# Side-chain swaps in a minibinder against the ribonuclease VapC

Target, the bacterial ribonuclease VapC: MGALVDVNVLVALMHARHVHSARAVRWLAGHDEPGAIAVCRVSQMGALRILTHPSAMKEEVKSASEFWDGWQRLIEDDRFALVGEPAGLESAWRTLTAALPKGKPAETDCYLAAFAIAGKHSLVSFDQGLRRFAGLELVTPL

Starting minibinder, 80 residues: SDDEEKIEAIIKEFSSLDLSDDEITEEQEKALFWFMDEVDKRIDKGIPVSEEEIALLRRLAVGFGDPIKFRAEQVLDRLQ

Predicted complex (target, then binder):
């Protein structure tokens, strides 16, 4: 299955001045196969939220139109595929959220981990905290 | 200074609370972004960042969603 990108990798691929842009681009350059890189709606939504947020991006903030132009350029690369929710996602998600301490919401992290587990993807992320999710194959761009 | 007192107040407020994005006010969110920006400025100037400031950044990076998580991670990366 393709490698599923976390929000932070997707942002790094879409934002040239991101501190990890070079790492993300180098990781991407190692993939040549169509559909090798999976993106789900949750990661797309996260990238939209960050890249259009003035406090997060300051002078680098994008308009919605600029975000969608960048998204269009990304998906025109046939290595990327927008993927739907796999069978078994909700079951995996329930299991991961049940293991979290009360009052510590990690909904997006749990969702993406569950998506990767159920869909048999590796999850690609800069966030080492994702190692806490049992059954997850985490890949960190070098 | 006035900025140092504000940072201390933010640390006190957010260190004792069990917080998430869904549980903070717009005013609290603005304060957190201001805090992260001020730590960025201290790094630029070579001013030491306290253990308490680092602890709050780690809580923001682990316990919150984006875009707060994104900013906290950026600042933490600069401290390594």
């Amino acid at each position: 299955m393709g490698a599923l990108v976390d929000v932070n990798v997707l942002v790094a691929l879409m934002h040239a001045r991101h501190v990890h842009s070079a790492r993300a681009v180098r990781w991407l350059a190692g993939h040549d196969e169509p559909g090798a890189i999976a993106v789900c709606r949750v990661s797309q939504m996260g990238a939209l939220r960050i890249l259009t947020h003035p406090s997060a991006m300051k002078e680098e903030v994008k308009s919605a139109s600029e975000f969608w132009d960048g998204w269009q350029r990304l998906i025109e690369d046939d290595r990327f595929a927008l993927v739907g929710e796999p069978a078994g996602l909700e079951s995996a998600w329930r299991t991961l959220t049940a293991a979290l301490p009360k009052g510590k919401p990690a909904e997006t992290d749990c969702y993406l981990a569950a998506f990767a587990i159920a869909g048999k993807h590796s999850l690609v992320s800069f966030d080492q905290g994702l190692r806490r999710f049992a059954g997850l194959e985490l890949v960190t761009p070098l | 200074s006035d900025d140092e007192e504000k940072i201390e107040a933010i640390i006190k407020e957010f260190s004792s609370l069990d917080l998430s994005d869904d549980e903070i006010t717009e005013e609290q969110e603005k304060a957190l972004f201001w805090f992260m920006d001020e730590v960025d400025k201290r790094i630029d100037k070579g001013i030491p960042v306290s253990e308490e400031e680092i602890a709050l950044l780690r809580r923001l990076a682990v316990g919150f969603g984006d875009p707060i998580k994104f900013r906290a991670e950026q600042v933490l990366d600069r401290l390594q």

The starting design met VapC mainly through its fourth helix. Binder F70 lay in a largely hydrophobic patch formed by target V11, H18, I50 and A56, while binder F33, on helix 2, rested against target H53 and S55. Salt bridges flanked these contacts, joining binder D37 to target K58 and binder K69 to target D109 and D127.

All structures here were modeled, so every effect on binding is a prediction rather than a measurement. Each mutant carried one swap in the working design, meaning the best binder up to that point.

## R71Q

The first swap put glutamine in place of binder R71, a helix 4 residue that touched target A56 and sat near the like charge of target K58. Incorporating R71Q was predicted to reduce affinity.

The mutant had no reliable bound structure from which to read new contacts. Removing a repulsion looked helpful on paper, but arginine's long side chain may have contributed more than its charge cost. R71 stayed.

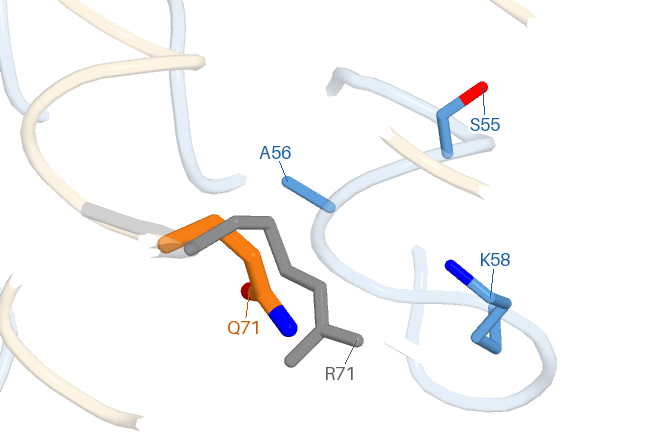
R71Q, with the old side chain in gray, the new one in orange, and target S55, A56 and K58 in blue. These views use one predicted model apiece and draw its polar contacts as dashes; a bond that most other predictions lack is treated as absent in the text.

## F33L

Binder F33, whose ring lay against target H53 and S55, became leucine. Introduced into the binder, F33L compromised the computed affinity.

The model could not place this mutant with confidence. Leucine is hydrophobic too, so the loss suggested that phenylalanine's broad nonpolar face mattered. The swap was dropped.

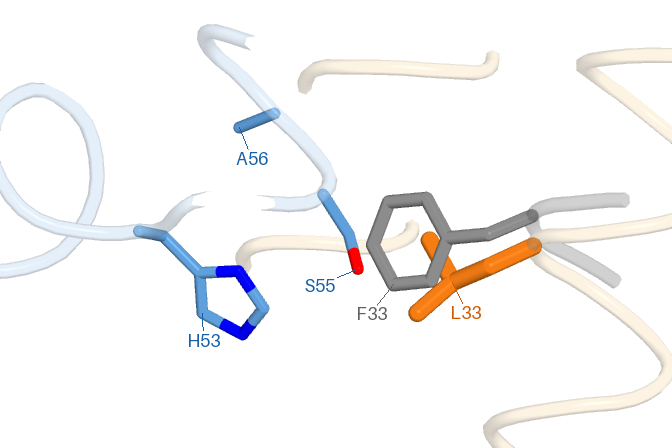
F33L beside target H53, S55 and A56.

## S15G

Glycine replaced binder S15, a helix 1 residue with no consistent target contact. Predicted binding strength for the S15G mutant seemed level with the working design.

Glycine did not engage VapC either. It tends to destabilize helices, but any such cost did not show at this distance from the interface. Serine was retained.

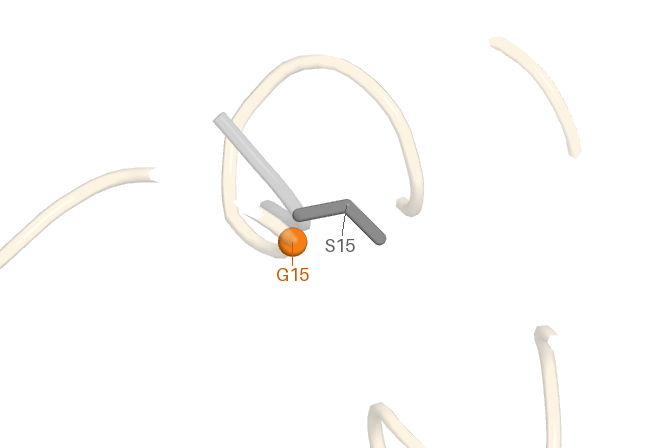
S15G, with no target residue near enough to be drawn.

## F70Y

This swap added a hydroxyl to binder F70, the ring sitting among target V11, H18, I50 and A56. Once the binder acquired F70Y, the complex was expected to be about as stable as before.

Tyrosine still met target V11, H18 and I50, though no longer A56. The shared ring probably did most of the work, with no evident benefit from the hydroxyl. The working design was unchanged.

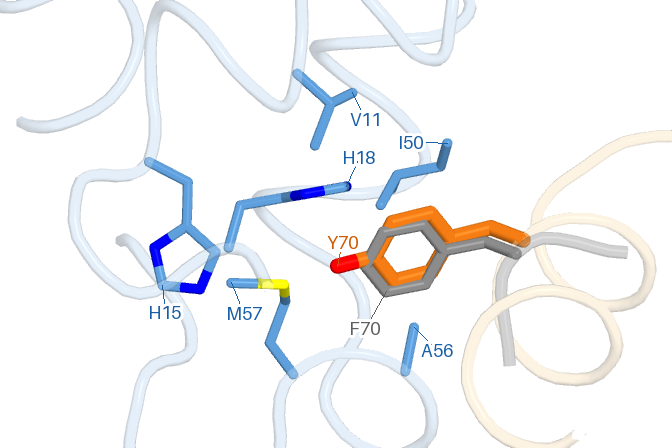
F70Y among target V11, H15, H18, I50, A56 and M57.

## F33N

Asparagine took the place of binder F33, the helix 2 contact with target H53 and S55. Judged against the working design, the F33N mutant's modeled hold on VapC was far looser.

No dependable binding geometry emerged. Asparagine gave up both the ring and the hydrophobicity, which may explain why it cost more than leucine had. It was discarded.

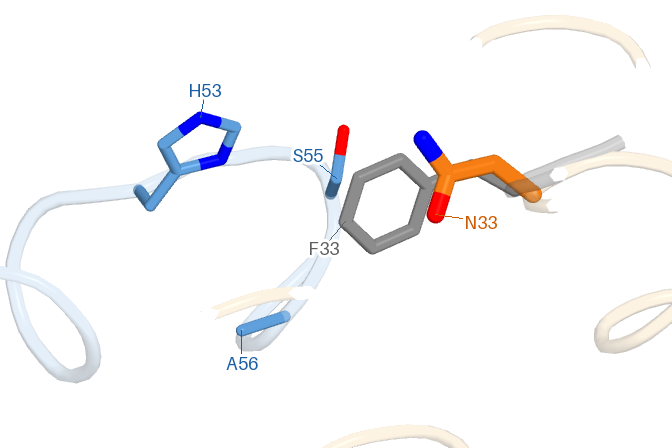
F33N next to target H53, S55 and A56.

## E73N

Binder E73, on helix 4, held its negative charge near target D127 and was changed to neutral asparagine. When E73N was introduced, what the prediction showed was steady binding.

Asparagine removed the like-charge pairing but found no lasting partner. The repulsion may have been mild to begin with, as is common between solvent-exposed charges. E73 remained.

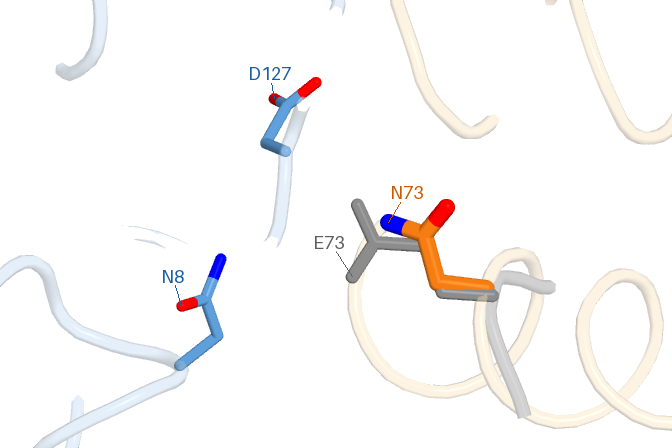
E73N with target N8 and D127.

## F33H

Histidine offered a different ring in place of binder F33, against target H53 and S55. Incorporating F33H lowered the predicted affinity.

The mutant's position on VapC was uncertain. Histidine is smaller and more polar than phenylalanine, so aromatic character alone was apparently not enough. F33 was kept.

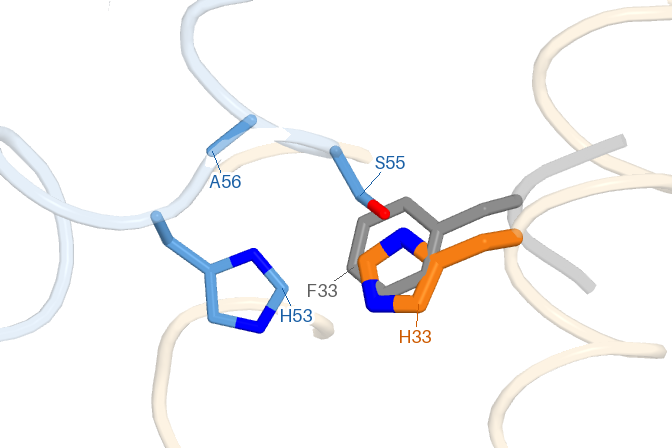
F33H alongside target H53, S55 and A56.

## R71F

Binder R71, beside target A56 and K58, was swapped for phenylalanine. In the binder, R71F gave a poorer computed affinity.

There was no trustworthy complex to inspect. Both a polar and a hydrophobic replacement had now removed the charge and lost ground, hinting that arginine's reach and flexibility suited this spot. Arginine stayed again.

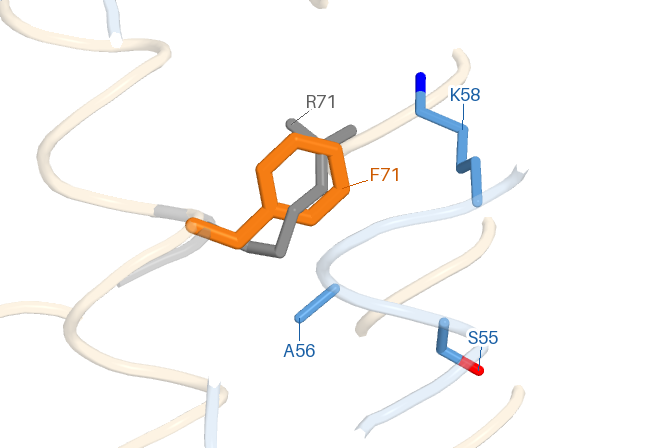
R71F near target S55, A56 and K58.

## D66Y

Tyrosine replaced binder D66, which touched target I50 from the early part of helix 4. Modeled binding strength for the D66Y mutant seemed lower than for the working design.

No convincing docked arrangement was found, so contacts could not explain the loss. The ring may have been too bulky, or aspartate may have stabilized the start of the helix, as it often does. The swap was not kept.

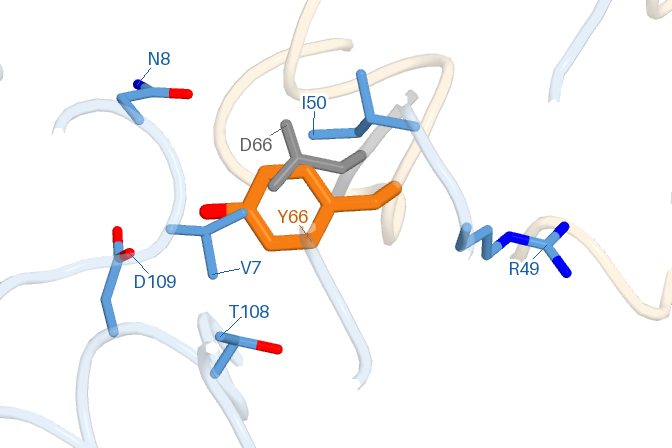
D66Y with target V7, N8, R49, I50, T108 and D109.

## F70L

Binder F70, still in contact with target V11, H18, I50 and A56, became the smaller leucine. With F70L in the binder, the complex was predicted to be more stable, and this mutant became the working design.

Leucine itself touched only target H18 and A56, but its neighbors shifted. Binder R71 now leaned on target K58, binder E73 hydrogen-bonded to target H20, and binder D77 met target V19. Meanwhile, binder P67 lost target R49, and binder K69 lost its salt bridges to target D109 and D127. The gain plausibly came from helix 4 settling differently on the surface.

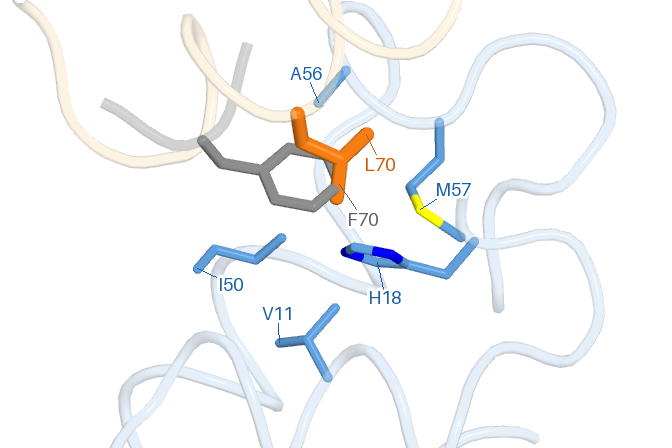
F70L among target V11, H18, I50, A56 and M57.

## P67L

Leucine replaced binder P67, a helix 4 residue that by now touched only target H53. Compared with the working design, the P67L mutant's computed hold on the target was firmer, and the swap was carried forward with F70L.

Leucine reached target R49, I50 and H53. In a binder loop, D18 gained a backbone hydrogen bond to target K104, while D22 contacted target A106 and hydrogen-bonded to the backbone of target E107. A medium-sized aliphatic side chain probably fitted target I50 and the hydrocarbon stem of R49 better than proline's compact ring did.

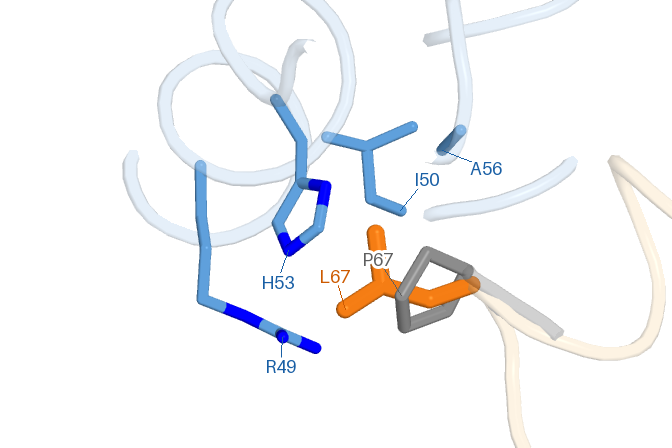
P67L facing target R49, I50, H53 and A56.

## E73Q

Binder E73, which now rested on target V19 and H20 and hydrogen-bonded to the latter, became glutamine. On introducing E73Q, what we saw was much looser predicted binding.

The mutant lacked a well-defined bound position and was set aside. Glutamine has nearly glutamate's shape, so the charged carboxylate probably mattered beside target H20. That would also fit the harmless E73N swap, which was made before this hydrogen bond existed.

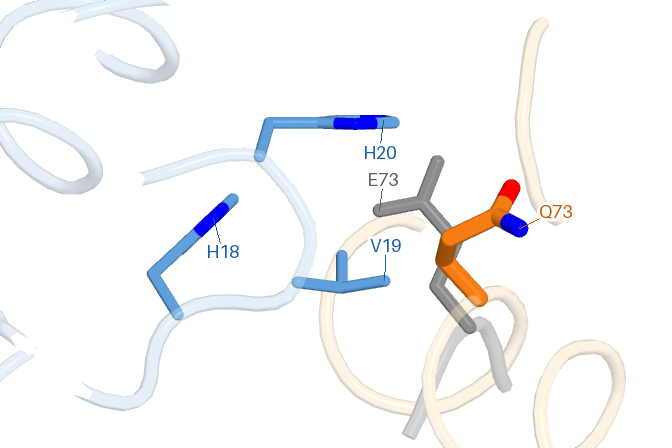
E73Q beside target H18, V19 and H20.

## E73I

The same binder glutamate, lying against target V19 and H20, was next swapped for isoleucine. Incorporating E73I was predicted to cut affinity sharply.

Again, the placement was unreliable. Isoleucine might have suited target V19, but its side chain could offer H20 neither a charge nor a hydrogen bond, which likely mattered more. E73 was retained.

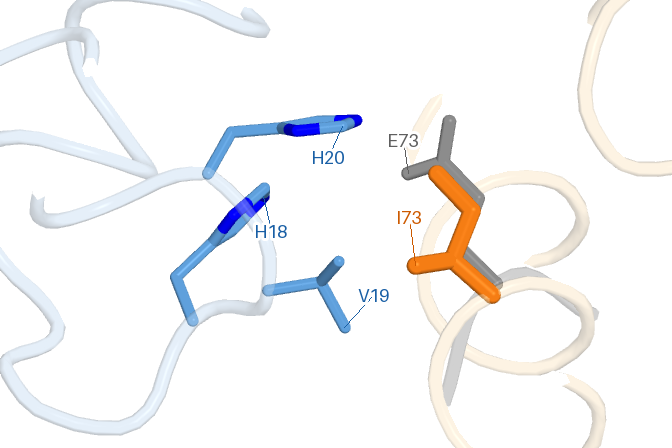
E73I laid onto the earlier design's pose, with target H18, V19 and H20.

## L67Y

Tyrosine replaced binder L67, which was nestled against target R49, I50 and H53. Introduced into the binder, L67Y left the modeled affinity severely compromised.

Tyrosine touched the same residues, yet binder D18 lost its hydrogen bond to target K104, and binder D22 came away from target A106 and E107. The larger, stiffer side chain may have propped the binder up enough to disturb that loop. Leucine stayed.

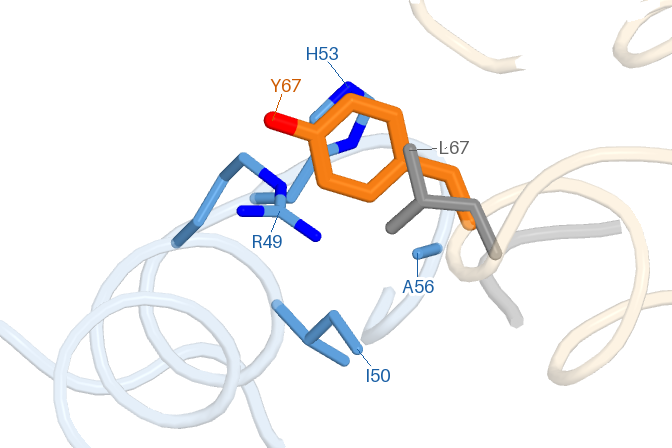
L67Y against target R49, I50, H53 and A56.

## F33S

Binder F33, now covering target A56 as well as H53 and S55, became serine. Expected binding strength for the F33S mutant was far lower than for the working design.

Serine only grazed target S55. Binder D18 also lost its bond to target K104, and binder D22 left target P105 and A106. As with asparagine, a small polar group apparently could not replace the ring, whose loss seemed to unsettle distant contacts too. The swap was rejected.

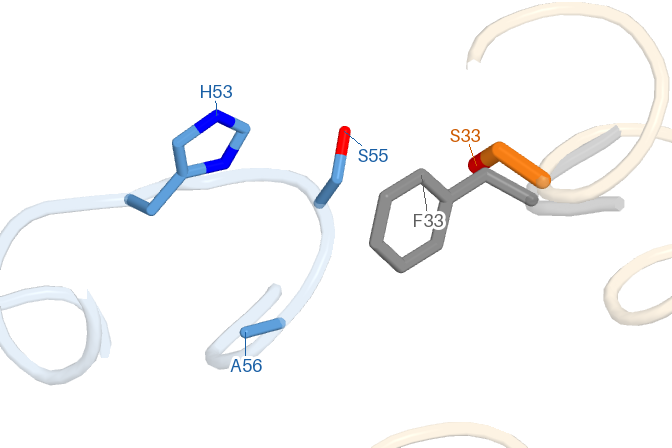
F33S with target H53, S55 and A56.

## L70F

Binder L70, by this stage touching only target A56, was changed back to phenylalanine with L67 in place. Once the binder acquired L70F, the complex was predicted to be more stable, and the swap was kept.

The ring contacted target V11, H15, H18, I50, A56 and M57, although binder D22 lost its packing against target P105 and A106 and its hydrogen bond to E107. Filling the hydrophobic patch probably outweighed those losses. Leucine had been favored here alongside binder P67, and phenylalanine alongside L67, suggesting that these positions, about one helical turn apart, jointly set how the helix sat.

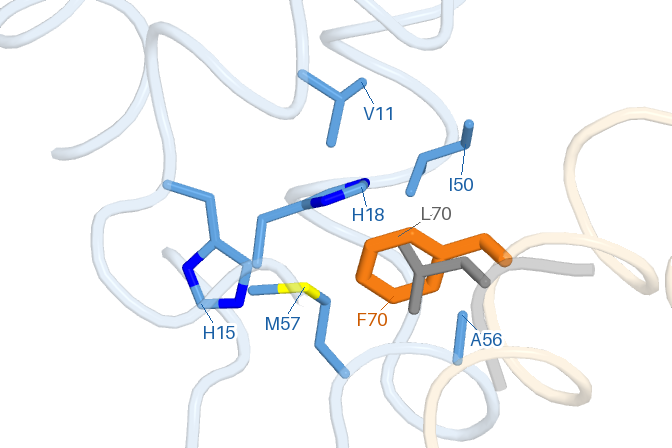
L70F among target V11, H15, H18, I50, A56 and M57.

## The final design and what VapC wants

The L70F mutant was the best design overall: SDDEEKIEAIIKEFSSLDLSDDEITEEQEKALFWFMDEVDKRIDKGIPVSEEEIALLRRLAVGFGDLIKFRAEQVLDRLQ

Because L70F undid F70L, the only net change was P67L, and that swap alone left predicted binding far better than at the start.

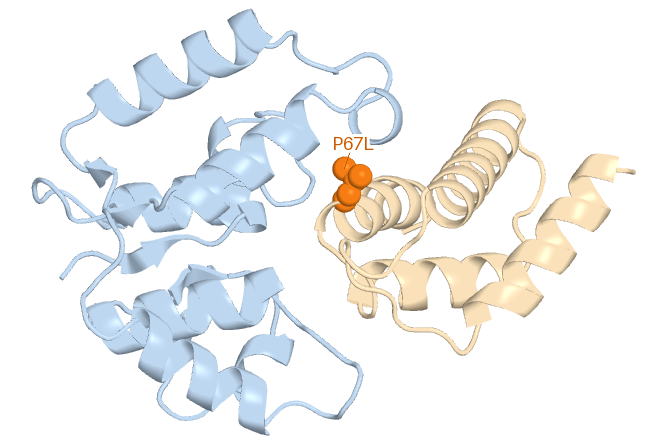
The whole final complex, with VapC in pale blue, the binder in pale orange and the P67L side chain as orange spheres.

The predictions favored a hydrophobic core built on binder positions 33, 67 and 70. Position 33 did best with phenylalanine over target H53, S55 and A56. Position 67 preferred a medium-sized aliphatic side chain, leucine, against target R49, I50 and H53. With that leucine present, position 70 preferred phenylalanine in the patch around target V11, I50 and M57.

Around this core, the final model had salt bridges from binder D21, D37 and K69 to target R49, K58 and D127, respectively, though no swap tested them directly. Binder D66 and R71 outperformed the replacements tried in the starting design, despite the like charge near R71.

The predictions argued against smaller or more polar residues at binder position 33, tyrosine at 66 or 67, and replacing E73 while it was bonded to target H20. That bond was absent from the final model, so E73's importance there remained uncertain. Since the preferences at both 70 and 73 appeared to depend on the surrounding sequence, a swap is worth rechecking whenever a neighbor changes.